# Designing a minibinder against a putative pre-16S rRNA nuclease

The binder covers a mostly helical surface of a putative pre-16S rRNA nuclease from Pseudomonadota, where hydrophobic side chains lie among charged and polar ones. All complexes described here are models, and the binding outcomes are predicted from them rather than measured.

Target sequence: MNDHTCTYLAFDYGEKYIGVAVGSSHSRLAEPVTTLRGSAKNPDWVRISRLLEEWRPDALVVGLPLNMDGSDNPMTRAARAFGQSLKERYNLPLHMVDERLSTLAARDILNEAGVPMRRHKSRLDQVAAQTILQAFLNELPGETP

Starting binder: DRAARYLYQLIIYFVQMARSGDPAERRRLMERIYRYLRRFRKSYRENPDPDDEEFRELHRIFRVFLRKFRRFLRRLRQ

A model of the two together, with the target as the first chain:
């Protein structure tokens, strides 16, 4: 019987806000936690530390917003820098999760429903941290319930 | 608000399932989809306002999702 349950905190790094979600290897279900103000230039490390104290995660997850061709853009580099800062401050395992494929197909559904392309990001941002963590949890090895 | 969140998560789970080549992963995602469908329907029923543009947009997105989801399920049986 395997009783080792890992808790994960995931971060959706953005220009003005950082979305946060939590989940576990047991439930394999991501849930939203909060949205933090701040960016790579000025992250709210006090609030981040409080979240780590509250949830006591075993590992951290950060979204990697690559261009569709797999190349980096300024946000990709900022997300990597944010991830490195998390790793240095808290000395926890860090996982970077590629965001490209789940958002592309989701945009097709929104487009067919008549949502203008300019609004797709704002609609999907509501679940971005949760989506990042859910993709990570889905890839974990192990038994399912 | 809650209904919209559930619907967008349904879309993400469906996209992940549709891209998966692993039957076990598809089964796990299917269980999540049905759980979130129940949550969405409950939340959707509790806040009906057919004259609200946000509600109408949510309904259109849900119809597109259901059509694609049902089509995918038919392909799996083939």
């Amino acid at each position: 019987m395997n009783d080792h349950t890992c808790t994960y905190l995931a971060f959706d790094y953005g220009e003005k806000y950082i979305g946060v979600a939590v989940g576990s290897s047991h439930s394999r279900l991501a849930e939203p936690v909060t949205t933090l103000r701040g960016s790579a230039k000025n992250p709210d490390w006090v609030r981040i530390s409080r979240l780590l104290e509250e949830w006591r995660p075993d590992a951290l997850v950060v979204g990697l917003p690559l261009n569709m061709d797999g190349s980096d853009n300024p946000m990709t580099r900022a997300a990597r820098a944010f991830g490195q800062s998390l790793k240095e401050r808290y000395n926890l395992p860090l996982h970077m999760v590629d965001e490209r494929l789940s958002t592309l197909a989701a945009r097709d559904i929104l487009n067919e429903a008549g949502v203008p392309m300019r609004r797709h990001k704002s609609r999907l941002d509501q679940v971005a941290a949760q989506t990042i963590l859910q993709a990570f949890l889905n890839e974990l090895p192990g038994e399912t319930p | 608000d809650r209904a919209a969140r559930y619907l967008y998560q349904l879309i993400i789970y469906f996209v992940q399932m549709a891209r998966s080549g692993d039957p076990a992963e598809r089964r796990r995602l299917m269980e999540r989809i049905y759980r979130y469908l129940r949550r969405f329907r409950k939340s959707y029923r509790e806040n009906p306002d057919p004259d609200d543009e946000e509600f109408r947009e949510l309904h259109r997105i849900f119809r597109v999702f259901l059509r694609k989801f049902r089509r995918f399920l038919r392909r799996l049986r083939q």

Binder helix 1 initially lies along target residues including Ala106, Ile109, Val127 and Gln130. Helix 3 covers the target's Ile109 to Val115 and reaches Arg119 and Arg123. Below, residues numbered above 100 belong to the target, and lower numbers belong to the 78-residue binder unless stated otherwise.

Each candidate is made from, and compared with, the parent sequence, meaning the best design so far.

## Candidate 1

With Gln9Asn, Glu57Ala and Arg60Ala, the predicted effect is negative. The model finds no reliable placement for the binder. In the parent sequence, Gln9 hydrogen-bonds to Gln130, Glu57 forms salt bridges with Arg119 and Arg123, and Arg60 hydrogen-bonds to the Ala113 backbone. Shortening them may remove polar anchors.

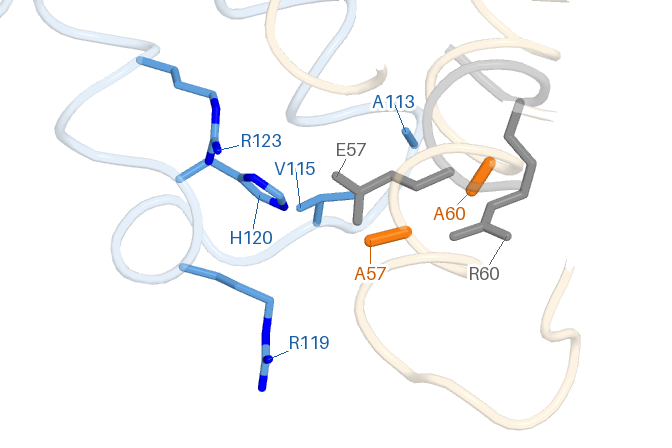
Glu57Ala and Arg60Ala near target Ala113, Arg119 and Arg123, with old side chains gray, new ones orange and target residues blue. The close-ups each come from a single predicted structure, whose polar contacts are dashed; a bond that most other predictions lack is treated as absent in the text.

## Candidate 2

Tyr8Trp and Ile12Phe make the binder far more likely to bind, by the model. Tyr8 rests on Arg123, Gln126 and Val127, whereas Trp8 fits against Leu110, His120, Arg123 and Leu124. Phe12 keeps the contact with Thr131 and adds Gln130 and Gln134. The larger aromatic side chains probably fill the surface better.

The binder also shifts: Glu57 trades its Arg123 salt bridge for a hydrogen bond to His120, and Gln16 loses one to Asn138. Both edits enter the parent sequence.

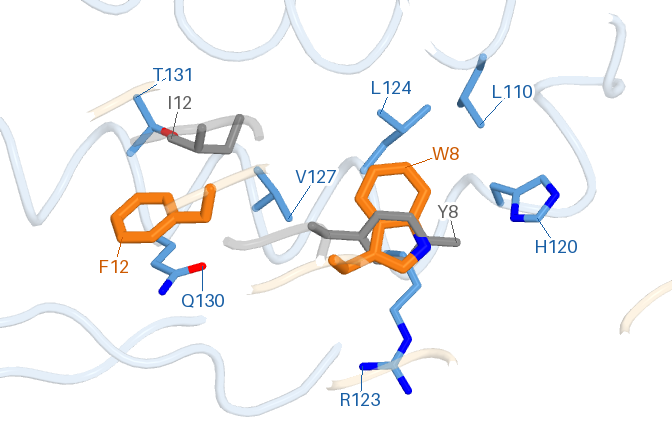
Tyr8Trp and Ile12Phe with target Leu110, His120, Leu124, Gln130 and Thr131.

## Candidate 3

For Phe12Leu, Glu25Asp and Phe65Met, the predicted effect is strongly negative. Leu12 contacts Val127 and Thr131 but no longer covers Gln130 and Gln134, whose flat amides may suit a ring better. Asp25 gains a salt bridge with the target's Arg28 and Met65 settles on Ile109, without rescuing the design.

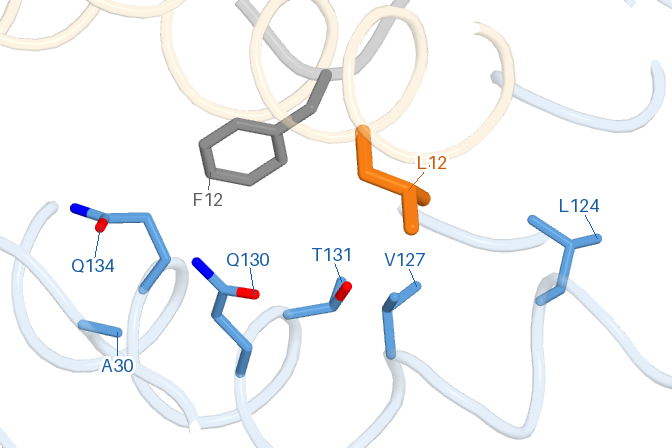
Phe12Leu beside target Val127, Gln130, Thr131 and Gln134.

## Candidate 4

Asp1Glu, Glu57Phe and Lys68Asp leave a design much less likely to bind, by the model. Its position on the target is uncertain. Phenylalanine cannot reproduce the bonds from Glu57 to Arg119 and His120, and Asp68 puts a negative charge where lysine pairs with Glu112. Either could contribute.

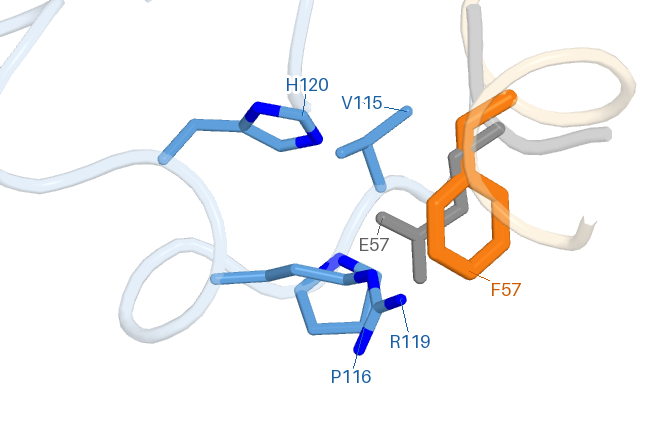
Glu57Phe near target Val115, Arg119 and His120.

## Candidate 5

Combining Arg19Phe, Glu57Tyr and Ile61Thr has a large negative predicted effect. No dependable pose emerges. Arg19 only grazes Thr131, so the likelier causes are the lost charge at 57 and the smaller, polar threonine where Ile61 meets Leu110 and Val115.

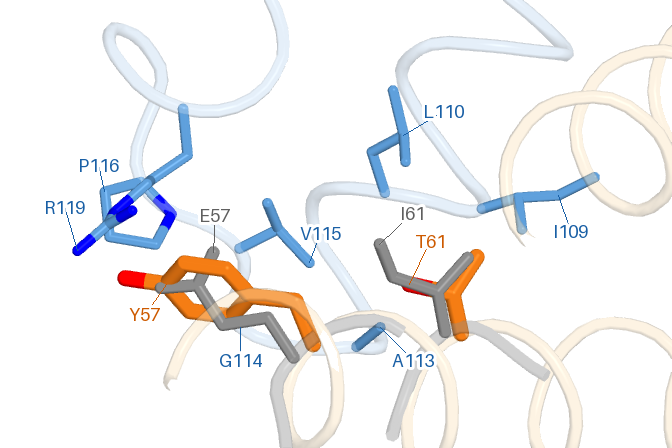
Glu57Tyr and Ile61Thr with target Leu110, Val115 and Arg119.

## Candidate 6

After Ile61Gln, Val64Ile and Arg67Lys, the model rates binding as far less likely. In a shifted pose, Gln61 leaves Leu110 for Met117 while keeping Val115. Ile64 loses valine's seat on Ile109, Glu112 and Ala113, and Lys67 drops the Glu112 salt bridge. A polar residue at 61 and extra bulk at 64 may both unseat helix 3.

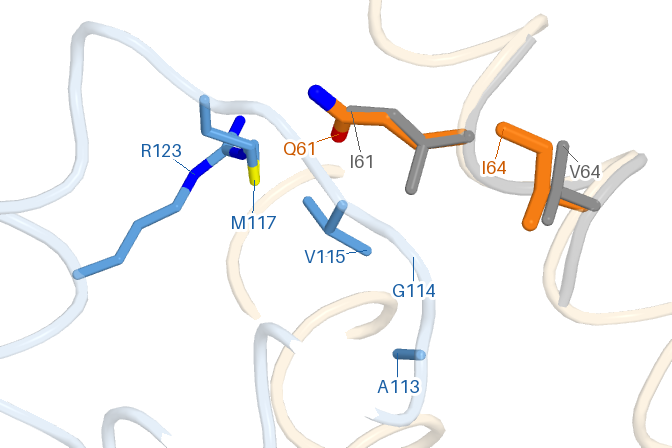
Ile61Gln and Val64Ile near target Ala113, Gly114, Val115 and Met117, with the old binder laid onto the new pose.

## Candidate 7

The predicted effect of Arg5Asp, Glu53Gln and Val64Ala is positive. Arg5 only brushes the like-charged Arg123, whereas Asp5 forms a salt bridge with it. Ala64 keeps valine's contacts with less bulk, perhaps letting helix 3 sit closer: Ile61 now reaches His120, and Lys68 reaches Asp108. Residue 53 stays marginal to Arg119. All three edits are carried into the parent sequence, their separate contributions unknown.

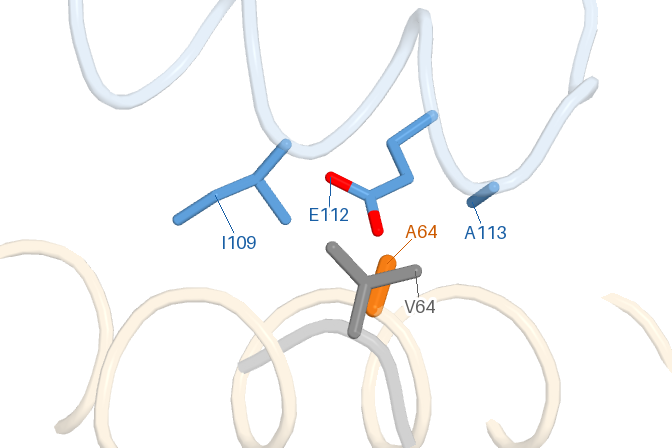
Val64Ala against target Ile109, Glu112 and Ala113.

## Candidate 8

With Phe14Ile, Arg60Gln and Arg67His, the predicted effect is roughly neutral. Ile14 largely withdraws from Ile109, while Gln60 stays on Val115 and adds a hydrogen bond to the Ala113 backbone. His67 hydrogen-bonds to Glu112 in place of a salt bridge, and Lys68 loses its own bridge there. Gains and losses may cancel, and the parent sequence stays.

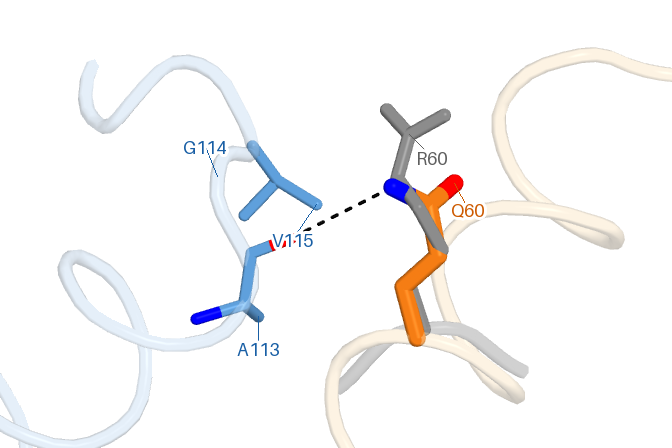
Arg60Gln beside target Ala113, Gly114 and Val115.

## Candidate 9

Trp8Tyr, Tyr13Phe and Ile61Leu together have a strongly negative predicted effect. Tyr8 hydrogen-bonds to His120 but falls short of Leu110. Leu61 keeps Leu110 and swaps Val115 and His120 for Ile109 and Ala113. Residue 13 hardly meets the target's Leu29 in either form, so altered shape at 8 or 61 is the likelier cause.

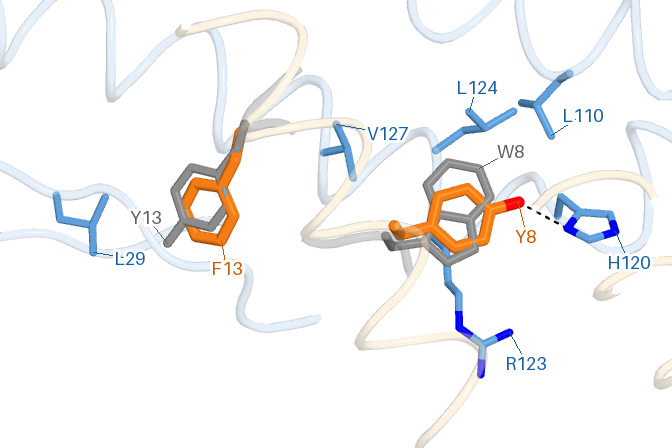
Trp8Tyr and Tyr13Phe with target Leu29, Leu110, His120 and Leu124.

## Candidate 10

A binder carrying Val15Leu and Ala64Gln is far less likely to bind, by the model. Leu15 makes firmer contact with Ala105, but Gln64 loses Ile109, and Arg67 parts from Glu112. As with isoleucine earlier, a larger residue at 64 may hold helix 3 away.

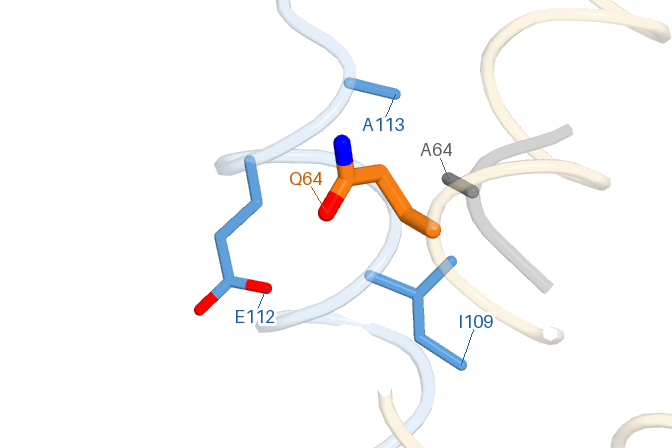
Ala64Gln facing target Ile109, Glu112 and Ala113.

## Candidate 11

For Gln53Asp, Ile61Tyr and Phe65Met, the predicted effect is sharply negative. The model cannot place this binder with confidence. Gln53 is peripheral, while Ile61 lies against Leu110, Val115 and His120, and Phe65 against Ile109. Reshaping these hydrophobic contacts plausibly spoils the fit.

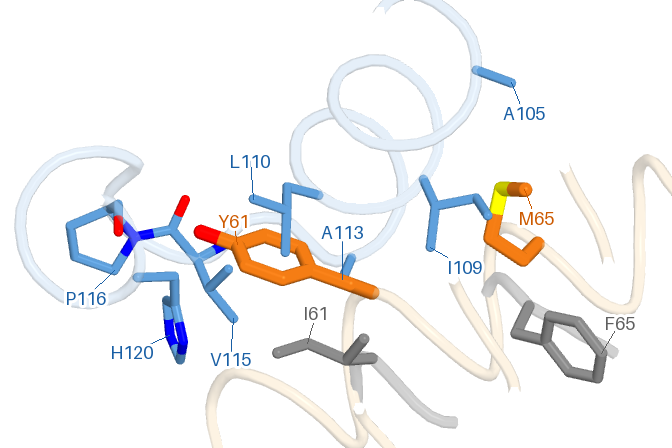
Ile61Tyr and Phe65Met near target Ile109, Leu110, Val115 and His120, with the variant laid onto the earlier design's pose.

## Candidate 12

Ile61Trp, Phe65His and Arg71Lys make binding much less likely, by the model. Trp61 leaves Leu110 and His120 to lie along Ala113 to Pro116, forming hydrogen bonds to the backbone. His65 loses Ile109, and Lys71 loses arginine's salt bridge with Glu112. The whole binder moves, taking Trp8 off His120 and Leu124, which suggests that tryptophan is too large for the site at 61.

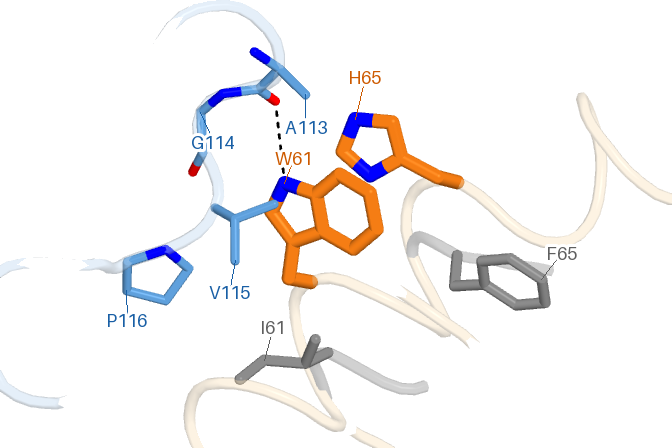
Ile61Trp and Phe65His along target Ala113 to Pro116, with the old binder laid onto the new pose.

## Candidate 13

Glu57Lys, Lys68Tyr and Arg71Lys produce a large negative predicted effect. The binding geometry is unresolved. Lys57 would face Arg119 with a like charge, and Tyr68 cannot form a salt bridge with Glu112, so poorer charge matching is a reasonable explanation.

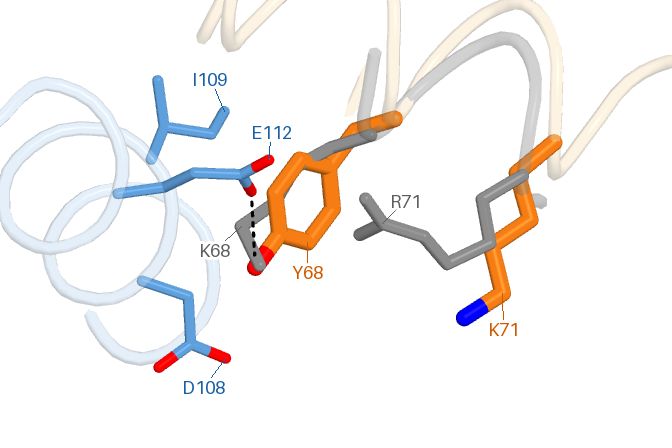
Lys68Tyr and Arg71Lys near target Asp108, Ile109 and Glu112.

## Candidate 14

With Asp1Ser, Ile11Val and Tyr13Lys, the design is less likely to bind, by the model. Val11 retains Ala106 and Ile109, residue 1 remains marginal, and Lys13 loses only a faint contact with the target's Leu29. Trp8 slips off Leu124, but the contacts offer no clear explanation.

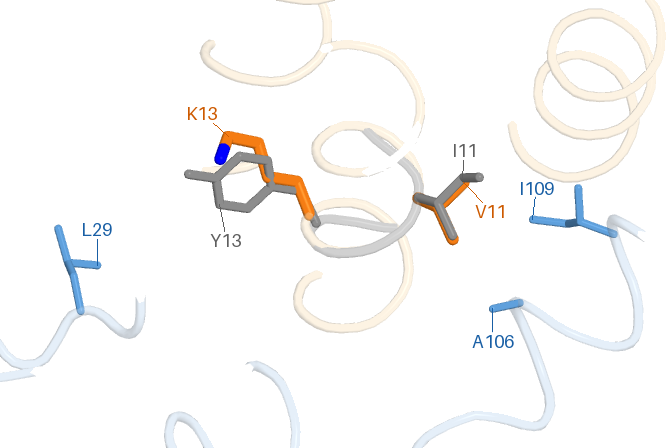
Ile11Val and Tyr13Lys with target Leu29, Ala106 and Ile109.

## Candidate 15

Gln16Leu, Gln53Tyr and Arg67Glu leave the predicted likelihood of binding about the same. Leu16 rests on Gln134 as glutamine does, and Tyr53 gains packing against Arg119. Glu67 replaces a salt bridge with a like charge near Glu112, a cost that added packing may offset. None of the edits is kept.

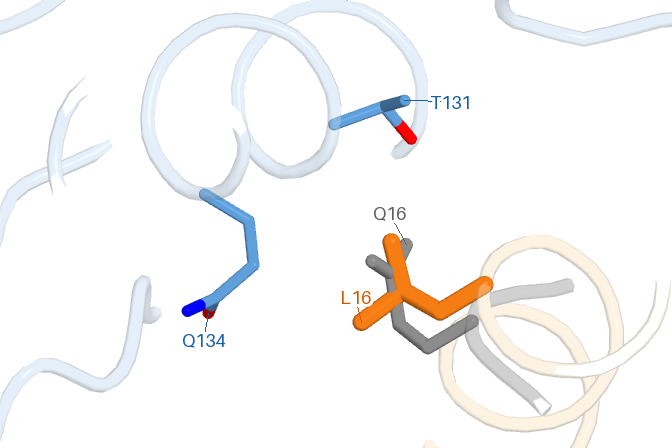
Gln16Leu beside target Thr131 and Gln134.

## Candidate 16

The predicted effect of Glu57Gly and Ile61Val is strongly negative. The model settles on no trustworthy pose. Glycine removes the side chain that bonds to Arg119 and His120 and can destabilize a helix, while valine offers less surface to Leu110 and Val115.

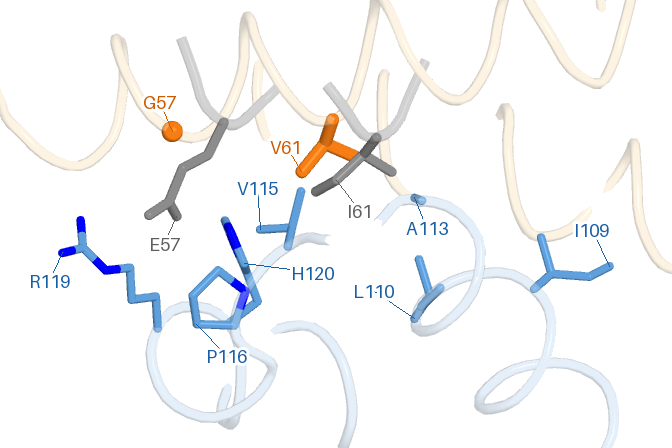
Glu57Gly and Ile61Val with target Leu110, Val115, Arg119 and His120.

## Candidate 17

With Arg60Gln and Ile61Tyr, binding is far less likely, by the model. Gln60 stays on Val115, and Tyr61 keeps isoleucine's partners and adds Ala113, although Ala64 loses Glu112. These contacts hardly explain so large a drop. Since Arg60Gln also appears in the neutral candidate 8, a poor fit of the tyrosine ring is the likelier cause.

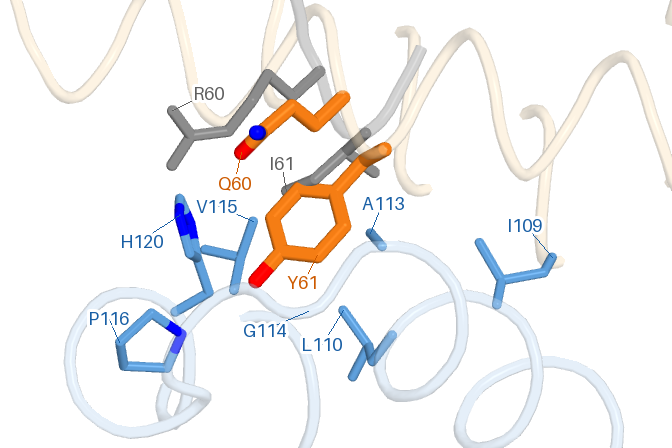
Arg60Gln and Ile61Tyr near target Leu110, Ala113, Val115 and His120.

## Candidate 18

Pairing Trp8Tyr with Phe12Gln has a strongly negative predicted effect. No convincing complex is modeled. The edits shrink the ring lying between Leu110 and Val127 and remove the one covering Gln130 and Gln134, probably depriving helix 1 of much of its packing.

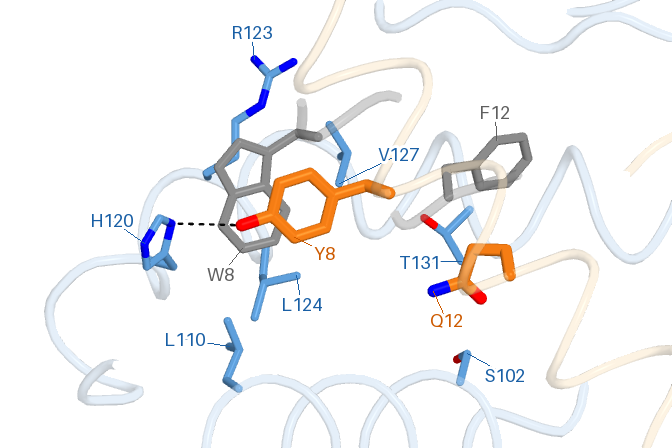
Trp8Tyr and Phe12Gln with target Leu110, His120, Leu124, Val127 and Thr131.

## Candidate 19

Ile11Arg, Tyr13Ala and Phe14Tyr give a design much less likely to bind, by the model. Its placement is again uncertain. Arg11 brings a long, charged side chain to the nonpolar Ala106 and Ile109, and Tyr14 adds a hydroxyl to a ring that rests on Ile109. The arginine looks most disruptive, though it is not tested alone.

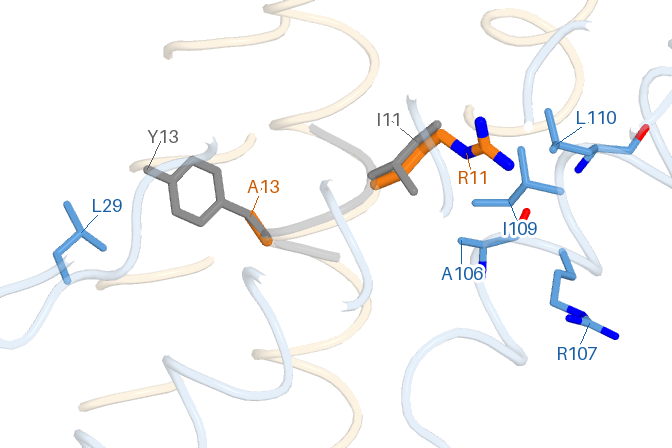
Ile11Arg and Tyr13Ala near target Leu29, Ala106 and Ile109, with the variant laid onto the earlier design's pose.

## What the target wants from a binder

The best design is candidate 7, which differs from the start by Arg5Asp, Tyr8Trp, Ile12Phe, Glu53Gln and Val64Ala. The model places it confidently and rates it far more likely to bind than the starting binder.

Final binder: DRAADYLWQLIFYFVQMARSGDPAERRRLMERIYRYLRRFRKSYRENPDPDDQEFRELHRIFRAFLRKFRRFLRRLRQ

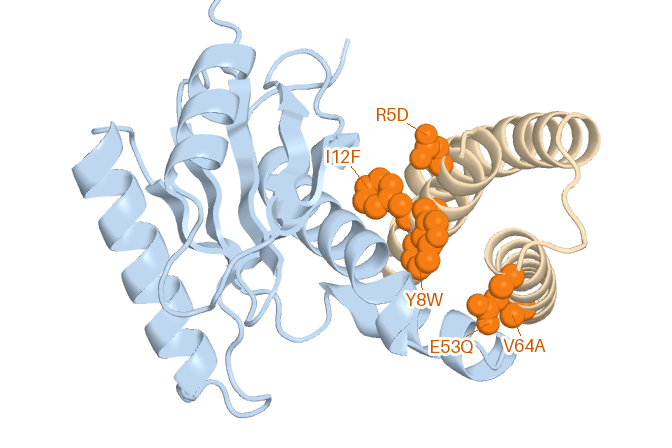
The final complex, with the target pale blue, the binder pale orange and side chains that differ from the start as orange spheres.

Because every candidate combines edits, preferences at single positions are inferences. On helix 1, the predictions favor large aromatic residues: tryptophan at 8, against Leu110, His120, Arg123, Leu124 and Val127, and phenylalanine at 12, over Gln130 and Gln134. They also favor isoleucine at 11, on Ala106 and Ile109, and an acid at 5, opposite Arg123.

On helix 3, they favor glutamate at 57 for Arg119 and His120, isoleucine at 61 for Leu110 and Val115, a small residue at 64, and phenylalanine at 65 on Ile109. Basic residues at 67, 68 and 71 complement Glu112, although 67 appears tolerant, as do 16, 53 and 60.

The predictions disfavor smaller side chains at 8 and 12, a charge at 11, and extra bulk at 64. Above all, they argue against replacing Glu57 or Ile61: every candidate that changes either is modeled as less likely to bind, even when the substitution is conservative.